Q: A histidine sits among aromatic and charged side chains on one face of our target, a KTSC domain-containing protein from Hyphomicrobiales. The binder is an antibody Fv, numbered sequentially along each chain.

Target: MLLLMEVIEHSFGSEALERALYVPARCLLFIAFRSGRIYRYEGVSEATFRDLLAAPSAGAFFNETLRHYPYSEVRDLSQAY

Starting design: VH: QVQLQESGPGLVKPSETLSLTCTVSGGSLSGRPLSWVRQPPGKGLEWIGYIFHNDNTAYNPSLKSRLTISVDMSKSQFSLTLSSATAADTAVYYCARKYSVSPNDQSDYWGQGTLVTVSS VL: DIVMTQSPLSLPVTPGEPASISCRSSQSLLHADGNTYLAWYLQKPGQSPQLLIYLASNRLSGVPDRFSGSGSGTDFTLKISRVEAEDVGVYYCMQDLQTPYTFGQGTRLEIK

Backbone model:
Amino acid sequence: MLLLMEVIEHSFGSEALERALYVPARCLLFIAFRSGRIYRYEGVSEATFRDLLAAPSAGAFFNETLRHYPYSEVRDLSQAY
Amino acid sequence: QVQLQESGPGLVKPSETLSLTCTVSGGSLSGRPLSWVRQPPGKGLEWIGYIFHNDNTAYNPSLKSRLTISVDMSKSQFSLTLSSATAADTAVYYCARKYSVSPNDQSDYWGQGTLVTVSS
Amino acid sequence: DIVMTQSPLSLPVTPGEPASISCRSSQSLLHADGNTYLAWYLQKPGQSPQLLIYLASNRLSGVPDRFSGSGSGTDFTLKISRVEAEDVGVYYCMQDLQTPYTFGQGTRLEIK
């Protein structure tokens, strides 16, 4: 049986963050930065992801909260799928 | 107003465990890294580690094998244990909540510091 | 580990004159988010450290405008345009780009 994971995609208007992919089943959040670099964040709850989307400044939310999550740099967004 | 207060024994014997607790009042424990920093007398600052969201810890590699940082949400406290203490662990220990740069809350919170001496 | 190196380690100044403290990191403090994760702290005699400057150049709310931070990449400077008696203490640069977070050795600012 092929397992299909839900992936929620969001594009930012932020100067720092370009795009996010969130995988609820794995609690994984991928952030593509406008610099072209991509980080995968682990242990991110869906509530935290929704807080990011609702934040007045996504860059400030990332700075204060998300960047302290366990992470690794990835080459591209293929791991989200 | 957020306040942090260190507590614990000021004197620890060599080979025993150094244990400290930081009590946080006037604010939440969650949402920011809760850190320990130490300063040997007359020397510079050394970051020990932090805990974030109860189970996300980061430790200074120089201390990692002896170090545990934990949090008790019901008591609004987070704690430091450092096993197998030696004289090199003599320092003023600070707890801190990582600073915020939010436009509505630009804040930096540190405890007053507590001296722990490791001696016979 | 990112090594932070400060100079000078001792800085005697005359009140009213400028002061400048240098900090160098062993690797770039520029994050993918475009921020440079360099902070400046002041520890006044007998007190806990207090944050002055975050993200290389931003003053924390309540910090006097005579303090300014500058620099990028690996080279950073804290300037005090006119030193006052209350500015005495030890200044630390610190990187919070990646763990372990690391401090410089400190610069002791004293009134001549």

How do they meet?

A: Every structure and outcome here is computed, and none comes from measurement. On the target, that histidine, His68, touches VH Pro33, VH Phe52 and VH Lys98. CDR-H3 runs along the target's Asn63 and Glu64, CDR-L1 covers its Phe33, Tyr39 and Phe62, and its Arg67 forms a salt bridge with VL Asp96. Binder residues carry a VH or VL label, and the rest are the target's. Each round edits the parent, the best design so far.

Q: What comes of tryptophan in place of both VL Ala32 and VL Tyr37, in CDR-L1?

A: Computed binding goes down sharply. In the parent, the alanine nestles against Phe33, Arg37 and Tyr39, while the tyrosine hydrogen-bonds to Asn63 and leans on Arg67. The variant has no reliable placement, perhaps because the larger rings crowd the site.

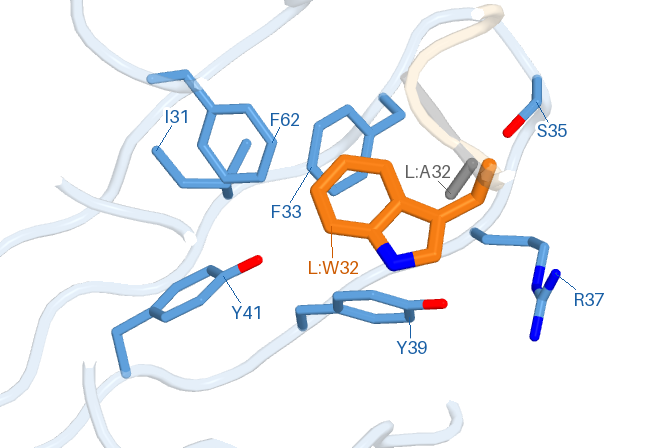
Tryptophan in place of VL Ala32, overlaid on the parent's pose near Phe33, Arg37 and Tyr39, with the old side chain gray, the new orange and the target's residues blue. Only one of the repeated predictions is pictured each time, with dashes for its possible hydrogen bonds; the text counts only contacts that most of the models share.

Q: And arginine in place of VH Lys98, in CDR-H3, with asparagine in place of VL Ala32?

A: The pair ranks far lower, and its binding mode is uncertain. Arginine keeps a positive charge at a position near Arg67, and asparagine brings a polar amide to a largely aromatic niche. Either could be responsible.

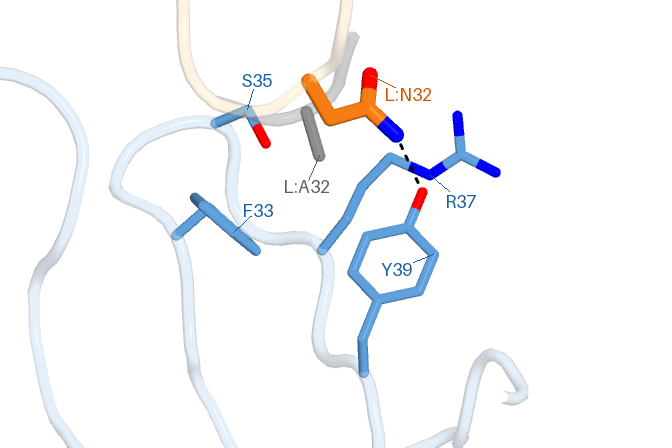
Asparagine in place of VL Ala32, with Phe33, Ser35, Arg37 and Tyr39.

Q: What about aspartate in place of VL Asn35 and glutamate in place of VL Tyr37?

A: Predicted binding is greatly reduced, with no dependable pose. The asparagine only grazes Asn63. Acids might seem suited to nearby Arg67, but probably cannot replace the tyrosine ring lying against it.

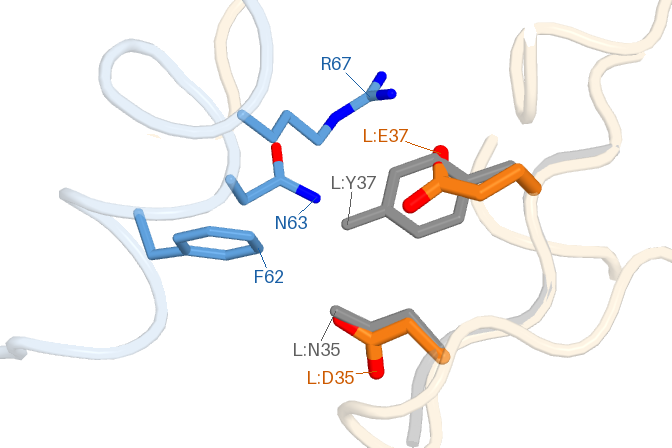
Aspartate in place of VL Asn35 and glutamate in place of VL Tyr37, overlaid on the parent's pose near Asn63 and Arg67.

Q: Leucine in place of VH Val101, in CDR-H3, with phenylalanine in place of VL Tyr37?

A: The calculation strongly disfavors this and settles on no clear complex. Leucine enlarges a side chain resting on Asn63 and Glu64, while phenylalanine lacks the hydroxyl for bonding to Asn63.

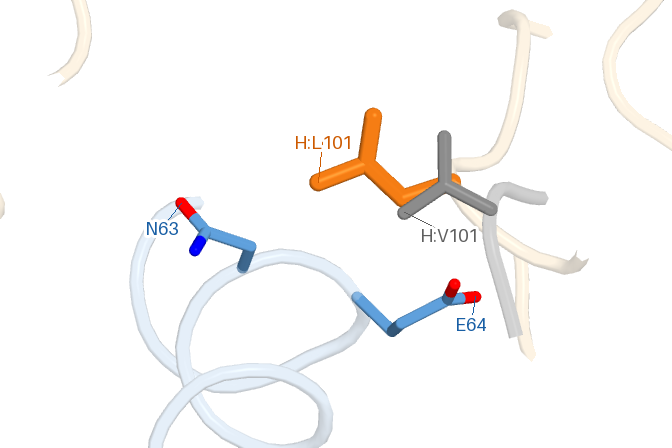
Leucine in place of VH Val101, beside Asn63 and Glu64.

Q: Suppose phenylalanine in place of VL Tyr37 comes with glutamate in place of VH Gln106?

A: That also ranks far lower, without a trustworthy pose. The CDR-H3 glutamine has no consistent target contact, so suspicion falls on the missing hydroxyl, though that edit is not isolated.

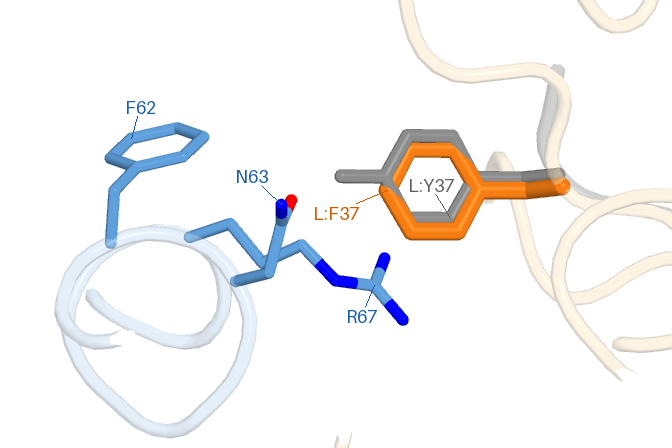
Phenylalanine in place of VL Tyr37, with Phe62, Asn63 and Arg67.

Q: How does lysine in place of VH Ser100 fare with tryptophan in place of VL Ala32?

A: It is predicted to be highly deleterious, and the contacts are unresolved. The serine hydrogen-bonds to Glu64. Lysine could in principle pair with that acid, but its length or the tryptophan's bulk may not fit.

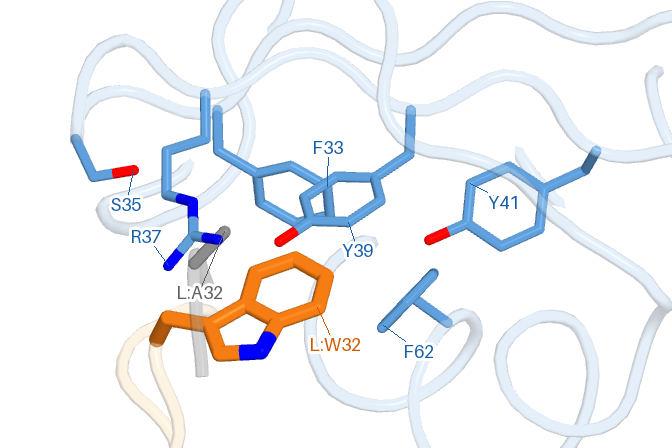
Tryptophan in place of VL Ala32, among Phe33, Tyr39, Tyr41 and Phe62.

Q: And lysine in place of VH Ser100 with serine in place of VH Pro33, in CDR-H1?

A: Computed binding drops steeply, leaving no convincing pose. Proline rests on His68 and generally stiffens a loop, so its loss may matter, but so may the lysine.

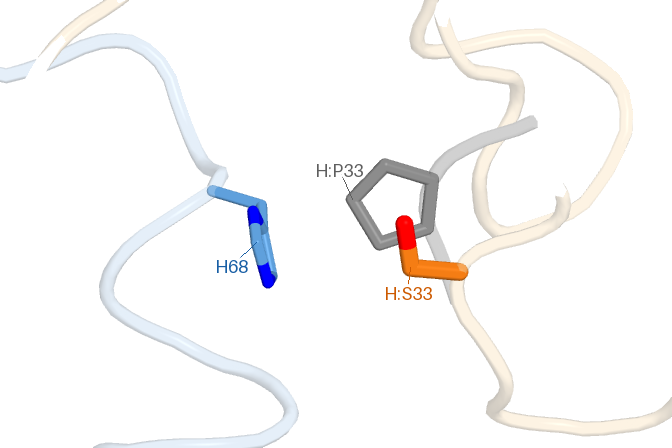
Serine in place of VH Pro33, next to His68.

Q: In CDR-H2, what about leucine in place of VH Phe52 and valine in place of VH Asn56?

A: Predicted binding is improved, and this becomes the parent. Leucine keeps the contacts with His68 and Tyr69 but gives up Thr65, and valine touches Pro70 as the asparagine does. Nearby, the VH Gly31 backbone now bonds to Thr65, VH Tyr50 meets His68, and VH Asn54 takes over the Tyr69 hydrogen bond from VH His53. The aliphatic pair may let these loops settle better.

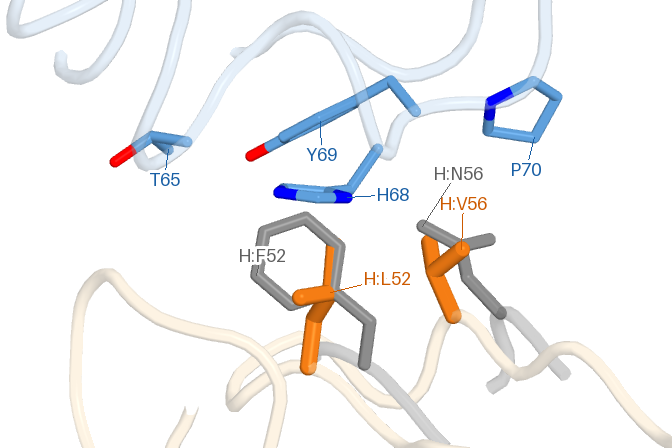
Leucine in place of VH Phe52 and valine in place of VH Asn56, with Thr65, His68, Tyr69 and Pro70.

Q: Threonine in place of VH Val101, with asparagine in place of VL Asp96, in CDR-L3?

A: This ranks lower. Asparagine keeps the backbone hydrogen bond to Arg67 but loses the salt bridge, a plausible cause. Threonine retains Asn63 but not the parent's contact with Ala60, and VH Lys98 leaves His68 and Arg67.

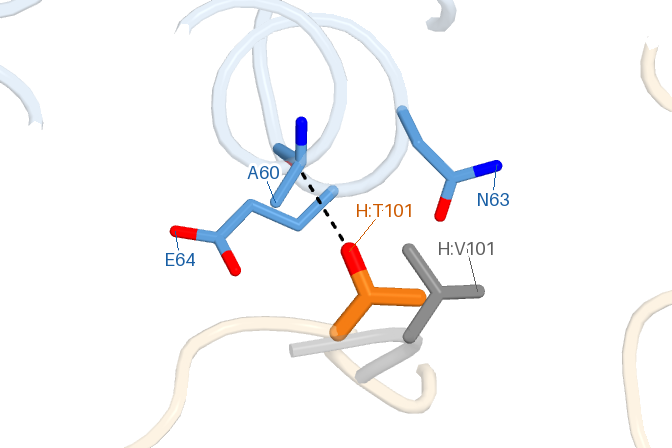
Threonine in place of VH Val101, with Ala60, Asn63 and Glu64.

Q: What follows from glutamine in place of VH Arg32 and glutamate in place of VH Ser102?

A: Predicted binding is much reduced, and the Fv cannot be placed reliably. In the parent, the arginine brushes Glu64 and the serine makes a backbone hydrogen bond to it. Both edits make that acid's surroundings more negative, which may repel it.

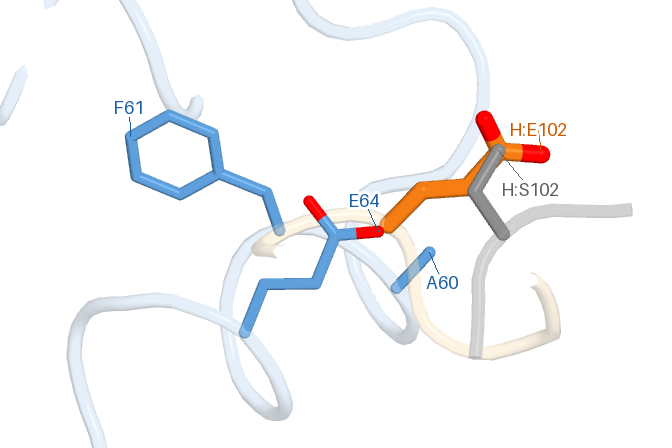
Glutamate in place of VH Ser102, overlaid on the parent's pose near Ala60, Phe61 and Glu64.

Q: And tryptophan in place of VH Leu34, in CDR-H1?

A: It is predicted to be beneficial and is carried forward. Neither side chain steadily touches the target, so contacts do not explain the gain. Better internal support for the loop is one possibility.

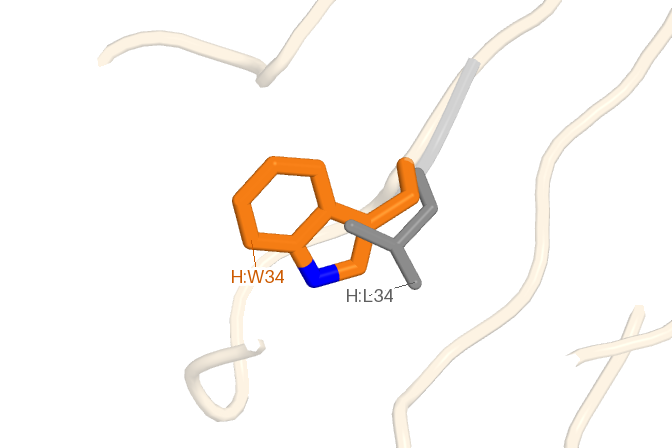
Tryptophan in place of VH Leu34, with no target residue near enough to draw.

Q: How about tyrosine in place of both VH Ser102 and VL Leu97?

A: Computed binding goes down. The VH tyrosine rests on Ala60, which serine only skims, and the VL tyrosine adds glancing contacts with Arg37 and Tyr39. However, VL His31 loses Phe33, which may outweigh those additions.

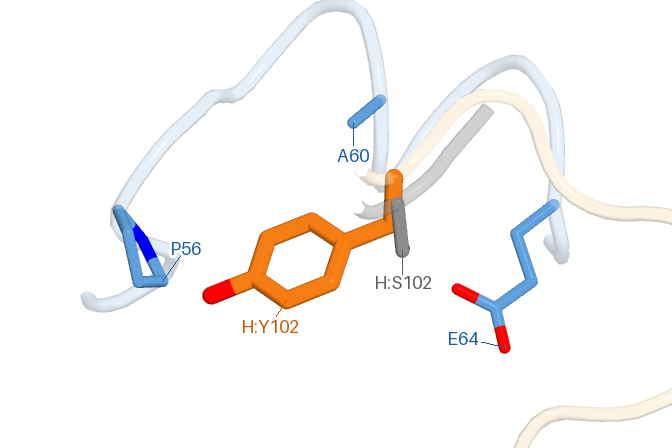
Tyrosine in place of VH Ser102, with Pro56, Ala60 and Glu64.

Q: Phenylalanine in place of VL Asp33, with threonine in place of VL Tyr101?

A: The variant ranks far lower. Phenylalanine reaches beyond Phe33 and Phe62 to Ala16, Leu17, Gly59 and Asn63, but threonine loses the tyrosine's hydrogen bond to His68. The Fv also moves, parting VH Lys98 from His68 and VH Val101 from Ala60. The wider local contact apparently fails to compensate.

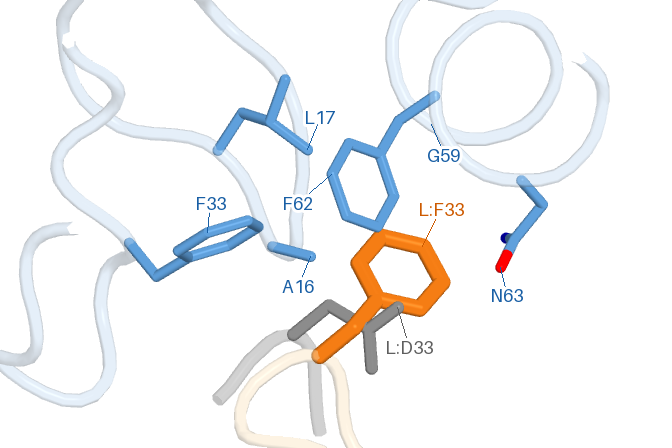
Phenylalanine in place of VL Asp33, among Ala16, Leu17, Phe33 and Phe62.

Q: What of phenylalanine in place of VH Leu52 and threonine in place of VL Asp33?

A: They are strongly disfavored by the calculation, with no credible pose. One restores the larger side chain beside His68 and Tyr69, and the other puts a branched, neutral residue by Phe33 and Phe62. Their effects cannot be separated.

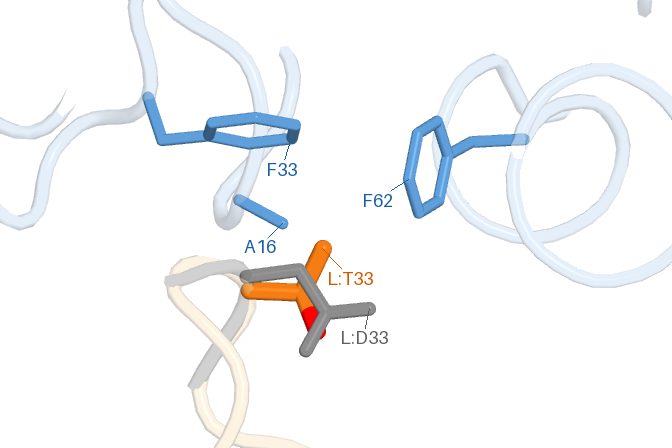
Threonine in place of VL Asp33, with Ala16, Phe33 and Phe62.

Q: And threonine in place of VH Val101 with aspartate in place of VH Asn104, both in CDR-H3?

A: Computed binding goes up, making this the parent. Where valine lies against Ala60 and Asn63, threonine engages Asn63 through side-chain and backbone hydrogen bonds. A hydroxyl suits that amide, but threonine makes no such bonds in its earlier round. The aspartate may therefore contribute, though like the asparagine it has no stable target contact.

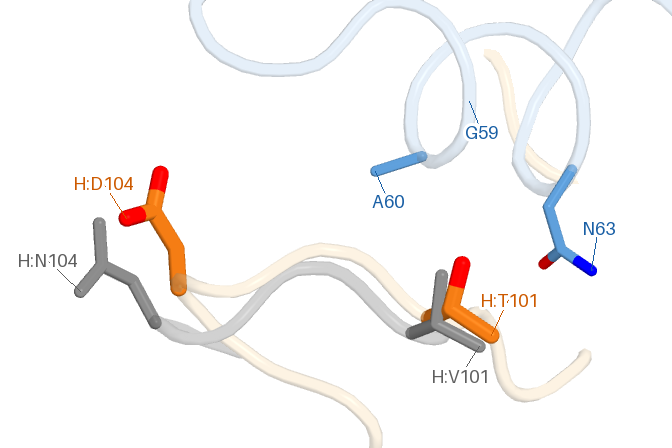
Threonine in place of VH Val101 and aspartate in place of VH Asn104, with Gly59, Ala60 and Asn63.

Q: Tryptophan in place of VH Ser100, with glutamate in place of VL Asp96?

A: This is predicted to be severely deleterious. Glutamate keeps the charge and backbone bond yet loses the Arg67 salt bridge, suggesting that length matters. Tryptophan touches Glu64 as serine does. CDR-H3 gains hydrogen bonds to Glu64, but VH Arg32 loses the salt bridge it makes there in the parent, and VH Thr101 loses its backbone bond to Asn63.

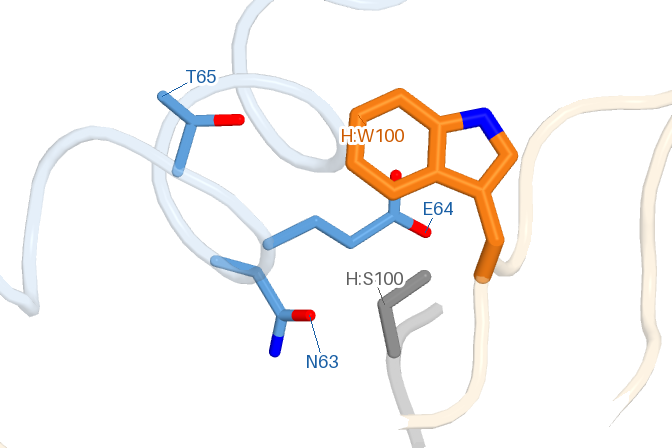
Tryptophan in place of VH Ser100, with Asn63, Glu64 and Thr65.

Q: What about leucine in place of VH Ser102?

A: Predicted binding is sharply reduced. Leucine presses on Glu64, which serine hardly reaches, while VH Ser100 loses Glu64 and VH Thr101 loses its packing and backbone bond with Asn63. The added bulk seems to displace its neighbors.

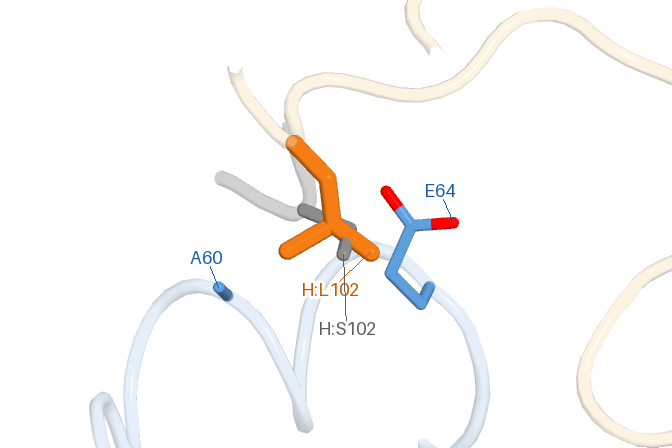
Leucine in place of VH Ser102, beside Ala60 and Glu64.

Q: Which design ranks highest overall?

A: The one carrying VH Trp34, VH Leu52, VH Val56, VH Thr101 and VH Asp104, with VL unchanged. It ranks far above the start, and its interface is confidently predicted.

Final design: VH: QVQLQESGPGLVKPSETLSLTCTVSGGSLSGRPWSWVRQPPGKGLEWIGYILHNDVTAYNPSLKSRLTISVDMSKSQFSLTLSSATAADTAVYYCARKYSTSPDDQSDYWGQGTLVTVSS VL: DIVMTQSPLSLPVTPGEPASISCRSSQSLLHADGNTYLAWYLQKPGQSPQLLIYLASNRLSGVPDRFSGSGSGTDFTLKISRVEAEDVGVYYCMQDLQTPYTFGQGTRLEIK

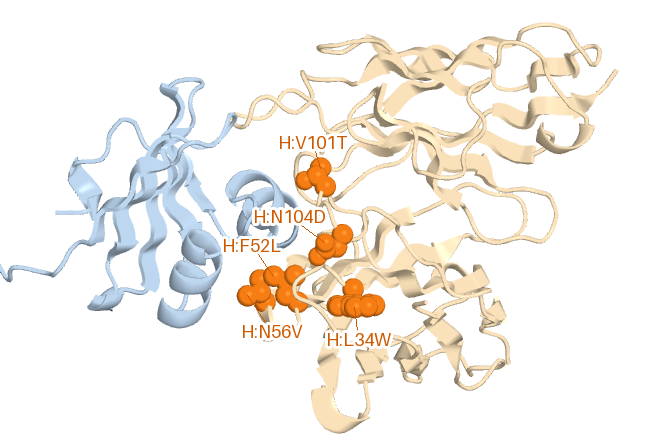
The final complex, with the target pale blue, the binder pale orange and side chains that differ from the start as orange spheres.

Q: So what does this target want from a binder?

A: The predictions favor surrounding His68 with VH Pro33, VH Tyr50 and an aliphatic VH Leu52, plus a hydrogen bond from VL Tyr101. Tyr69 takes packing from VH Val56 and a hydrogen bond from VH Asn54. Asn63 suits the hydroxyls of VL Tyr37 and VH Thr101, while Arg67 pairs with the short acid VL Asp96 and Glu64 with VH Arg32. The aromatic patch is best covered by the original VL His31, VL Ala32 and VL Asp33, and tryptophan is favored at VH position 34, away from the interface.

They disfavor enlarging VH Ser102. On the weaker evidence of paired edits, they also disfavor enlarging VH Ser100 or VL Ala32 and replacing VL Tyr37 or VL Asp96. Extra contact from a bigger side chain tends to rank lower when existing contacts are lost along with it.